Designing a minibinder against a VapC toxin

A tryptophan on one of the target's helices marks this site, offering a broad aromatic ring and a hydrogen-bond donor among aliphatic and charged neighbors. The target is a VapC family toxin from a type II toxin-antitoxin system of Desulfosarcina variabilis, and the binder has 73 residues. Whether a mutation helps, hurts or changes nothing is judged by computation, and the structures are likewise computed, not measured.

Target sequence: MQPDLVYIDTSAFYALIDRADPYHKQAKTLWPSLLDARVTRITSSYEVVETMELVQKRLGCEAAVIWQRAVLAVVDVKWVDQSLHDLGYELWLSLGRLGFSFTDCVGQILMSRYQISTAFCFKPKFADRGIAVVPSCSHRQGSARR

Starting binder: MSRRERIETFLNIIEIAQANKKAYQEFLRQGPDPDNPEDRRILQRFYRAERELGLEILDFFSDFDWGEDRRRR

The two are predicted to dock like this:
Amino acid sequence: MQPDLVYIDTSAFYALIDRADPYHKQAKTLWPSLLDARVTRITSSYEVVETMELVQKRLGCEAAVIWQRAVLAVVDVKWVDQSLHDLGYELWLSLGRLGFSFTDCVGQILMSRYQISTAFCFKPKFADRGIAVVPSCSHRQGSARR
Amino acid sequence: MSRRERIETFLNIIEIAQANKKAYQEFLRQGPDPDNPEDRRILQRFYRAERELGLEILDFFSDFDWGEDRRRR
Repeated sequence: MQPDLVYIDTSAFYALIDRADPYHKQAKTLWPSLLDARVTRITSSYEVVETMELVQKRLGCEAAVIWQRAVLAVVDVKWVDQSLHDLGYELWLSLGRLGFSFTDCVGQILMSRYQISTAFCFKPKFADRGIAVVPSCSHRQGSARR
Repeated sequence: MSRRERIETFLNIIEIAQANKKAYQEFLRQGPDPDNPEDRRILQRFYRAERELGLEILDFFSDFDWGEDRRRR
């Protein structure tokens, strides 16, 4: 029986928070299913820092304070130690030129360590790493008729 | 309800959520057995409370207007 662990990154957190975000409706639609009793929501402290800074920049300090308290209440935050940092850095040396941020690489090491194969995020590159990305991309989701 | 009152009400909900998470973590430190029906019932109660609070968190951010703060950024 596979555990129902879901990694959440900054793109998903921000989409939940800001109704003007282009992915807000998709994130809002998915979130109740992630609150199922069988699901554990996990993130890293680096995702928390990155989200705090983004929310502060776009929505202000009050929004960032409120979000940080909210995320600590319902998401299991794994605090990055030196070992996780150093492994993330080594991965970033390989993947950084492909557009993965350092936080993305720490997240991937964390997901491997906890055997998490599913990520709630809006970063298409994670699918290239064998991570199941939710919500699932439909043939029209990222197409944007653009 | 005023903007300030909505924030204060939500922060009270978060305080309840934080207390619930602390109690859950303490229960986990006691080493509950998921095959024990009483321990399973207690775990389910924590999961239900967390779900309710998680939905309230989404509702707050979905409905709250950050427009004034956005303009100042």

The tryptophan is the target's Trp31, which hydrogen-bonds to the backbone of binder Gly54. The binder's second helix runs past it toward the target's Ile17 and Trp67, while its first helix lies along the target's Ile66, Arg69 and Ala73. A loop follows the second helix. The starting binder is the current lead until something beats it.

We first look at Q18D/F61E, and the predicted call is that it greatly reduces binding. Binder Gln18 rested against the target's Ala73, and binder Phe61 lay among the target's Ile17, Ile66 and Trp67. The mutant cannot be placed reliably, so its contacts are unknown. Putting a carboxylate in that greasy patch is probably costly, though either mutation could contribute.

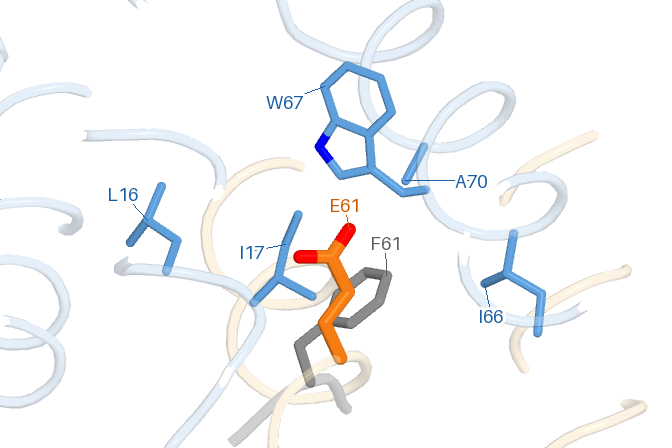
F61E laid onto the earlier pose near target Ile17, Ile66 and Trp67, with the old side chain gray, the new one orange and target residues blue. Only one of the repeated predictions is pictured each time, with dashes for its possible hydrogen bonds; the text follows the consensus of the predictions, so the two can differ.

In this binder, F61W/D69N leaves predicted binding about the same. Binder Trp61 keeps the target's Ile17 and Trp67, trading Ile66 for Leu16 and Ala70, so the patch seems to accept another large aromatic ring. Binder Asn69 removes a negative charge near the target's Glu62. With contacts also gained and lost elsewhere, gains may offset losses. The starting binder stays.

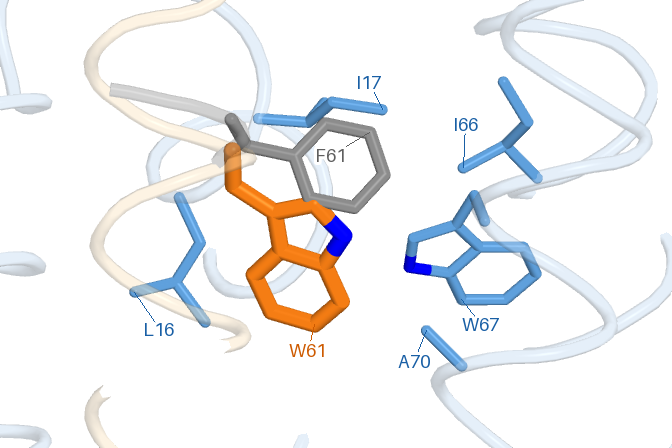
F61W with target Leu16, Ile17, Ile66, Trp67 and Ala70.

Against the current lead, Q18A/L55I wins on predicted affinity. Binder Ala18 only grazes the target's Ala73, and binder Ile55 keeps the target's Pro32 but gives up Leu35. Nearby, binder Leu58 gains the target's Leu16, while two contacts elsewhere disappear. Alanine favors helices, which may help, but the contacts give no clear explanation. Both mutations are carried forward.

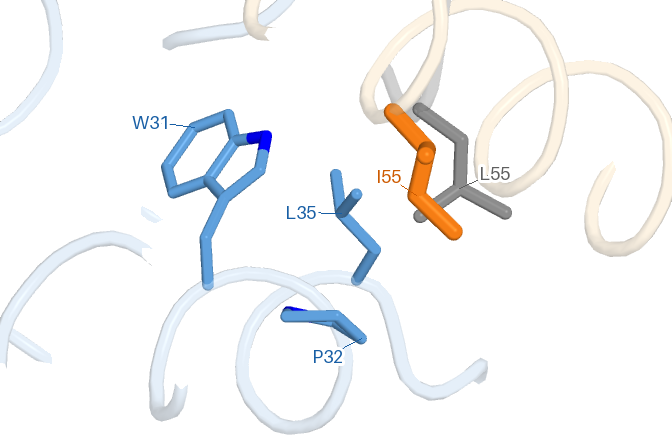
L55I with target Trp31, Pro32 and Leu35.

As for Y47Q/R51K, the binder is expected to bind far worse, and no dependable arrangement of the complex emerges. In the lead, binder Tyr47 and Arg51 lie against the target's Ala37 and Leu35. Lysine preserves the charge, so the aromatic ring, arginine's particular shape, or both may matter.

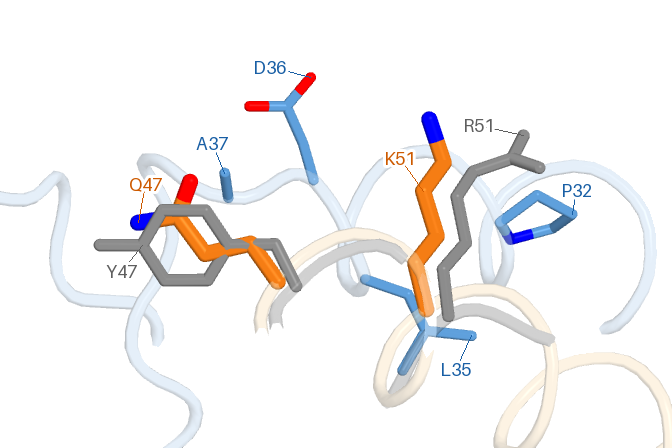
Y47Q/R51K laid onto the earlier pose near target Pro32, Leu35, Asp36 and Ala37.

When F61A/S62A is modeled, the complex is strongly destabilized. Binder Phe61 contacted the target's Ile17, Ala63, Ile66 and Trp67, whereas alanine just brushes Ile17. Binder Ser62 also sat against that isoleucine, and its replacement makes only glancing contacts. The loss of the ring likely leaves a hydrophobic space unfilled, although the serine's share cannot be separated.

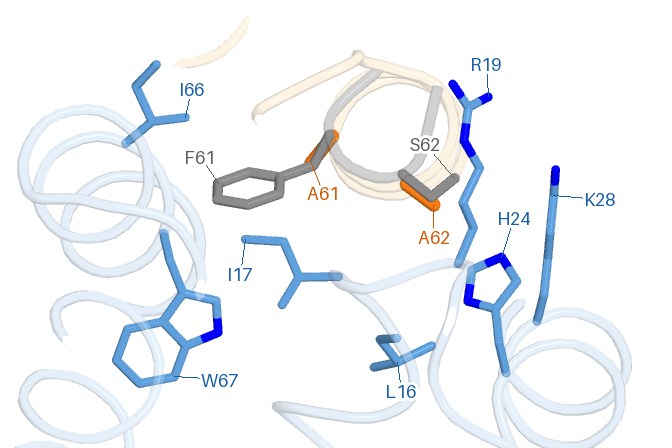
F61A/S62A with target Ile17, Arg19, Ile66 and Trp67.

Next we look at K21H/R51L, and the predicted call is weaker binding. Binder Lys21 hydrogen-bonded to the backbone of the target's Leu72 and Val75, and histidine makes neither bond. Lysine's long reach and charged tip plausibly suit those carbonyls better. Binder Leu51 keeps the target's Leu35 and adds Pro32, but the pair still falls short.

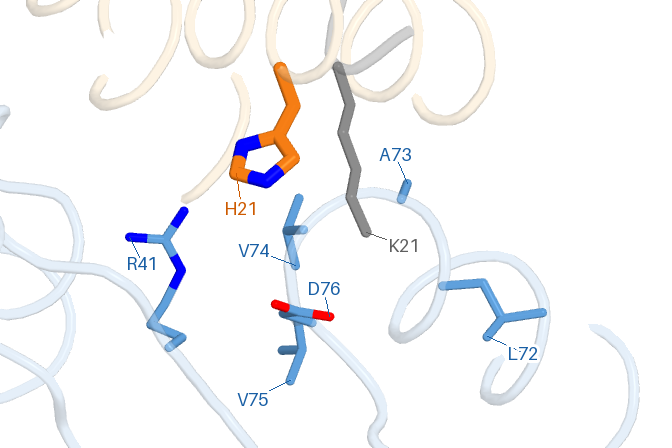
K21H with target Arg41, Leu72, Ala73 and Val75.

In this binder, S62F/R70N sharply reduces predicted binding. Binder residue 62 exchanges the target's Ile17 for Lys28, and binder Ile55 loses the target's Pro32. Binder Asn70 gains hydrogen bonds to the backbone of the target's Arg58 and Leu59, where arginine made only a faint contact. New bonds do not guarantee a better design, and the bulky ring may fit poorly in serine's place.

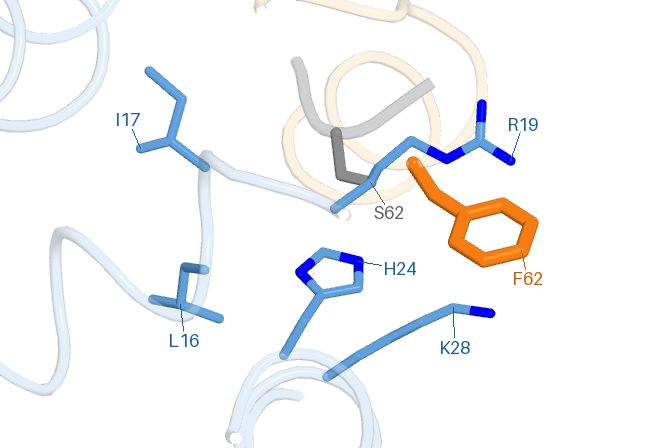
S62F with target Ile17, Arg19, His24 and Lys28.

Against the current lead, E50K/R73E loses on predicted affinity. Binder Glu50 formed a salt bridge with the target's Arg41. Lysine contacts the target's Val74 but brings a positive charge close to that arginine, which is the likeliest problem. Binder Lys21 also loses its bond to the target's Val75. Binder residue 73 has no lasting contact in either form.

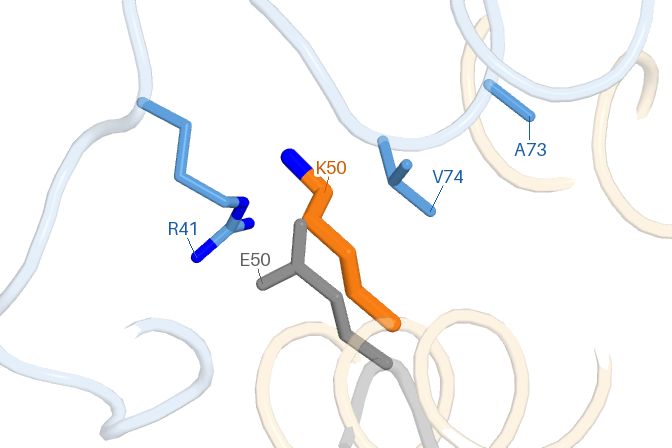
E50K with target Arg41, Ala73 and Val74.

As for Q25V/D69E, the binder ends up binding worse in the prediction. Neither binder position consistently touches the target, before or after. Binder Leu58 loses the target's Leu16, but other contacts appear, so the interface does not readily explain the result. Valine's poor fit to helices is one possibility.

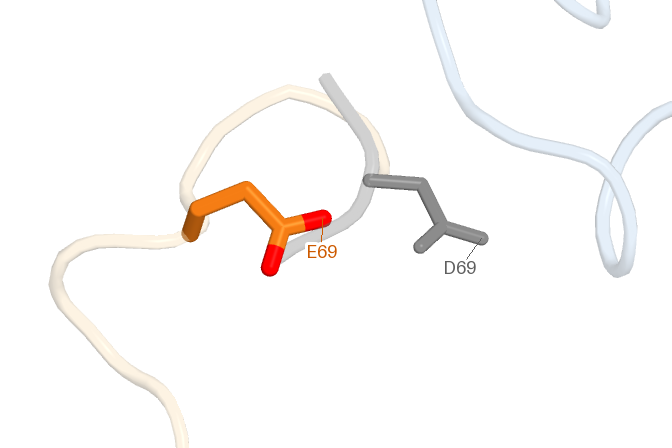
D69E with the old binder laid onto the new pose and no target residue close enough to draw.

When L11I/R73K is modeled, the complex is about as stable as before. Binder Leu11 lay against the target's Ile66 and Arg69, while isoleucine only skims Arg69. Binder residue 73 again makes no regular contact. The packing at position 11 seems to have some slack, and the lead is unchanged.

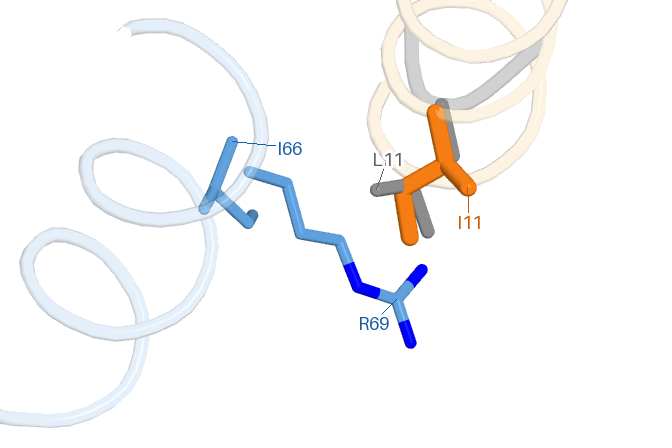
L11I with target Ile66 and Arg69.

We turn to R3F/R73S, where the predicted call is reduced binding. Binder Arg3 formed a salt bridge with the target's Glu62, and phenylalanine finds no stable partner. Binder residue 73 remains uninvolved. The lost charge pair is the natural suspect, even though binder Ser62 gains a hydrogen bond to the target's Lys28.

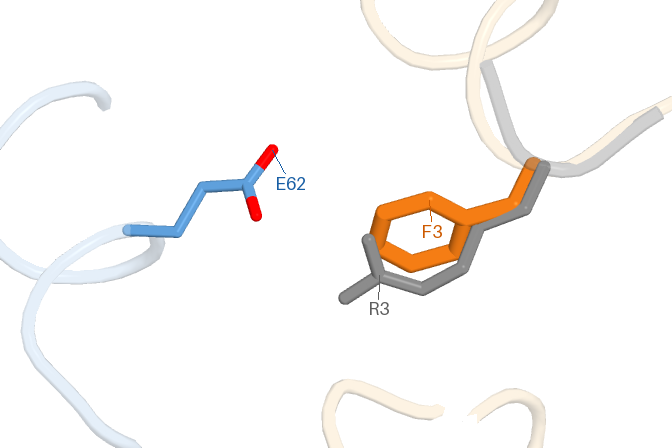
R3F with target Glu62.

In this binder, F61H/R73K greatly reduces predicted binding, and the model cannot settle on a placement. R73K has already appeared in a design that tied with this lead, which points toward F61H. Histidine is aromatic, but smaller and more polar than phenylalanine. The patch around the target's Ile17 and Trp67 appears to need hydrophobic bulk, which fits the glutamate, alanine and tryptophan results too.

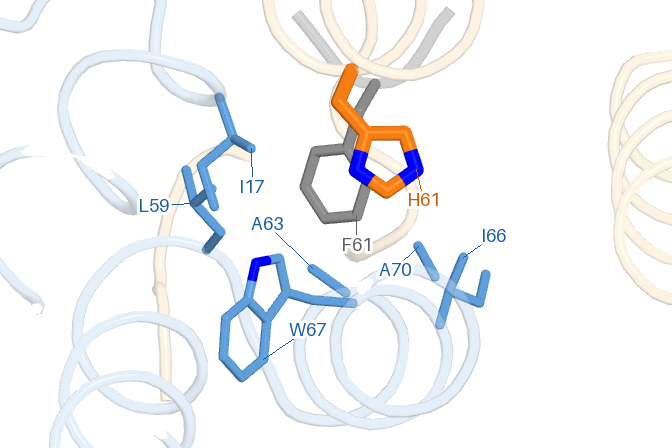
F61H laid onto the earlier pose near target Ile17, Ala63, Ile66 and Trp67.

Against the current lead, R51V/D69I loses heavily on predicted affinity. Binder Val51 still contacts the target's Leu35, and binder residue 69 has no persistent contact either way. Binder Lys21 slips off the target's Ala73, but that hardly explains so large a drop. Lysine, leucine and valine at binder position 51 have all come in losing designs, each alongside another mutation.

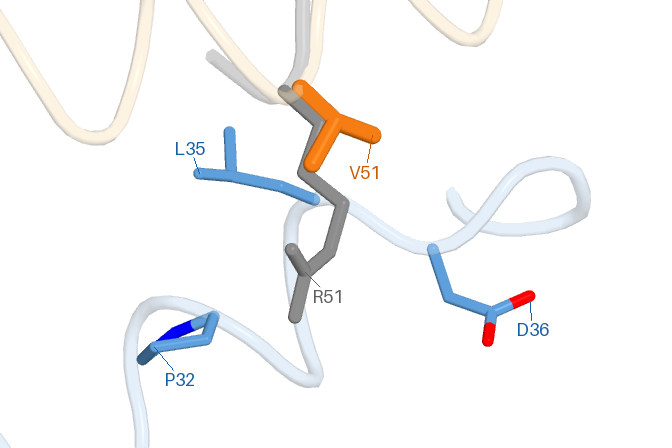
R51V with target Pro32, Leu35 and Asp36.

As for F10L/Y24R, the binder is expected to bind better. Binder Leu10 meets the target's Ile66 just as phenylalanine did, and neither tyrosine nor arginine at binder position 24 steadily engages the target. Leucine may fit more comfortably, or arginine may suit the binder's own surface, but the contacts do not tell us. Both mutations join Q18A/L55I in the current lead.

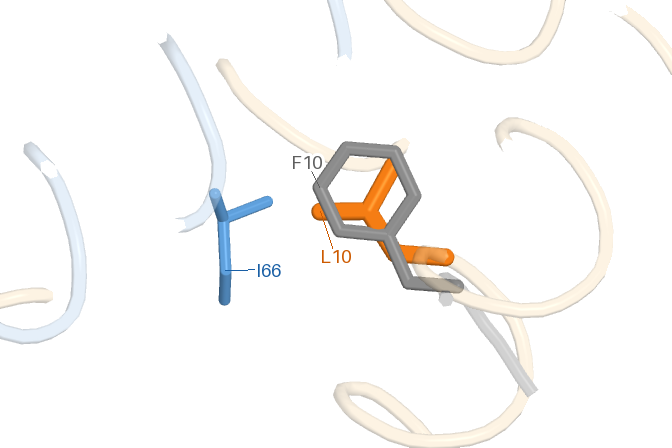
F10L with target Ile66.

When I55Y/W66T is modeled, the complex is strongly destabilized. Binder Trp66 covered the target's Leu59, Glu62, Ala63 and Ile66, while threonine only grazes the target's Arg19. Binder Tyr55 retains the target's Pro32. The whole binder shifts, and its Asp59 loses a salt bridge to the target's Lys28. The tryptophan probably anchors the loop, though tyrosine may add to the damage.

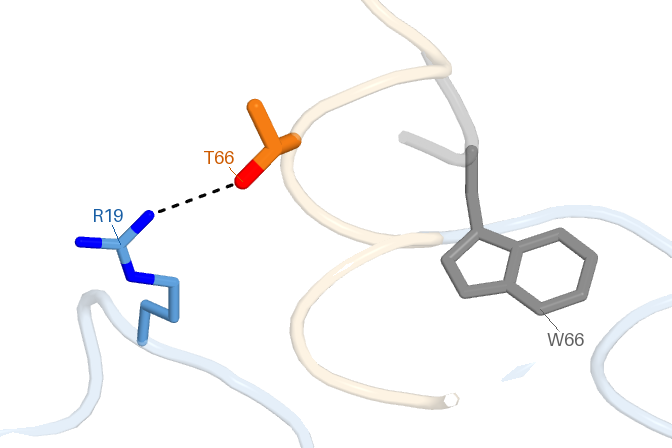
W66T near target Arg19, with the old binder laid onto the new pose.

We look at R3Y/I55Y, and the predicted call is weaker binding. Binder Tyr3 replaces the salt bridge to the target's Glu62 with a hydrogen bond, and binder Tyr55 again meets the target's Pro32. Binder Ser62 and Arg70 lose contacts with the target's Arg19 and Leu59, respectively. Both aromatic replacements for Arg3 come in losing designs, suggesting that its charge matters, but so do both appearances of I55Y.

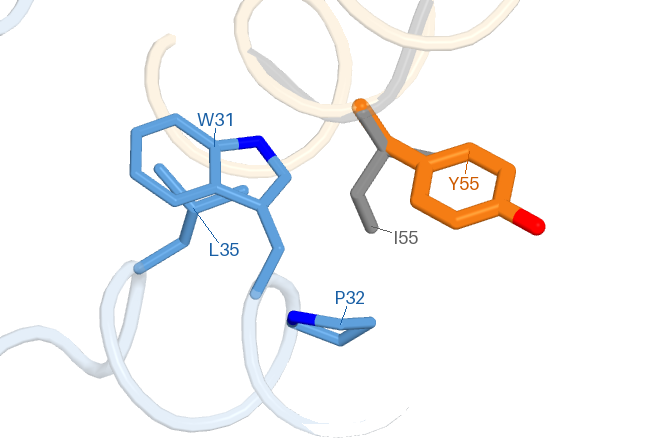
I55Y with target Trp31, Pro32 and Leu35.

The best design overall carries F10L/Q18A/Y24R/L55I. It is predicted to bind far better than the starting binder, with a confidently modeled interface. Its mutations arrived in pairs, so none earns individual credit.

Final binder: MSRRERIETLLNIIEIAAANKKARQEFLRQGPDPDNPEDRRILQRFYRAERELGIEILDFFSDFDWGEDRRRR

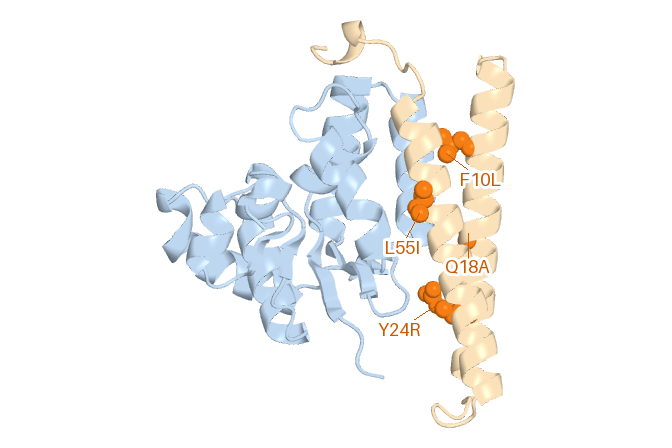
The whole final complex, with the target pale blue, the binder pale orange and side chains that differ from the start as orange spheres.

The predictions favor a hydrophobic center. Binder position 61 needs a large, mostly nonpolar aromatic, phenylalanine or apparently tryptophan, against the target's Ile17 and Trp67. Binder Trp66 covers the neighboring surface around the target's Leu59 and Ala63. Aliphatic side chains serve at binder positions 10, 55 and 58, facing the target's Ile66, Pro32 and Trp31, respectively, and alanine suffices at binder position 18.

Around that center, the predictions favor matched polar partners: binder Arg3 with the target's Glu62, binder Glu50 with the target's Arg41, and binder Lys21 with the backbone of the target's Leu72 and Val75. Binder Tyr47, Arg51 and Ser62 also look worth keeping, though none was changed alone. The modeled results argue against small or polar residues at binder positions 61 and 66, a positive charge at 50, and aromatic rings at 3, 55 or 62.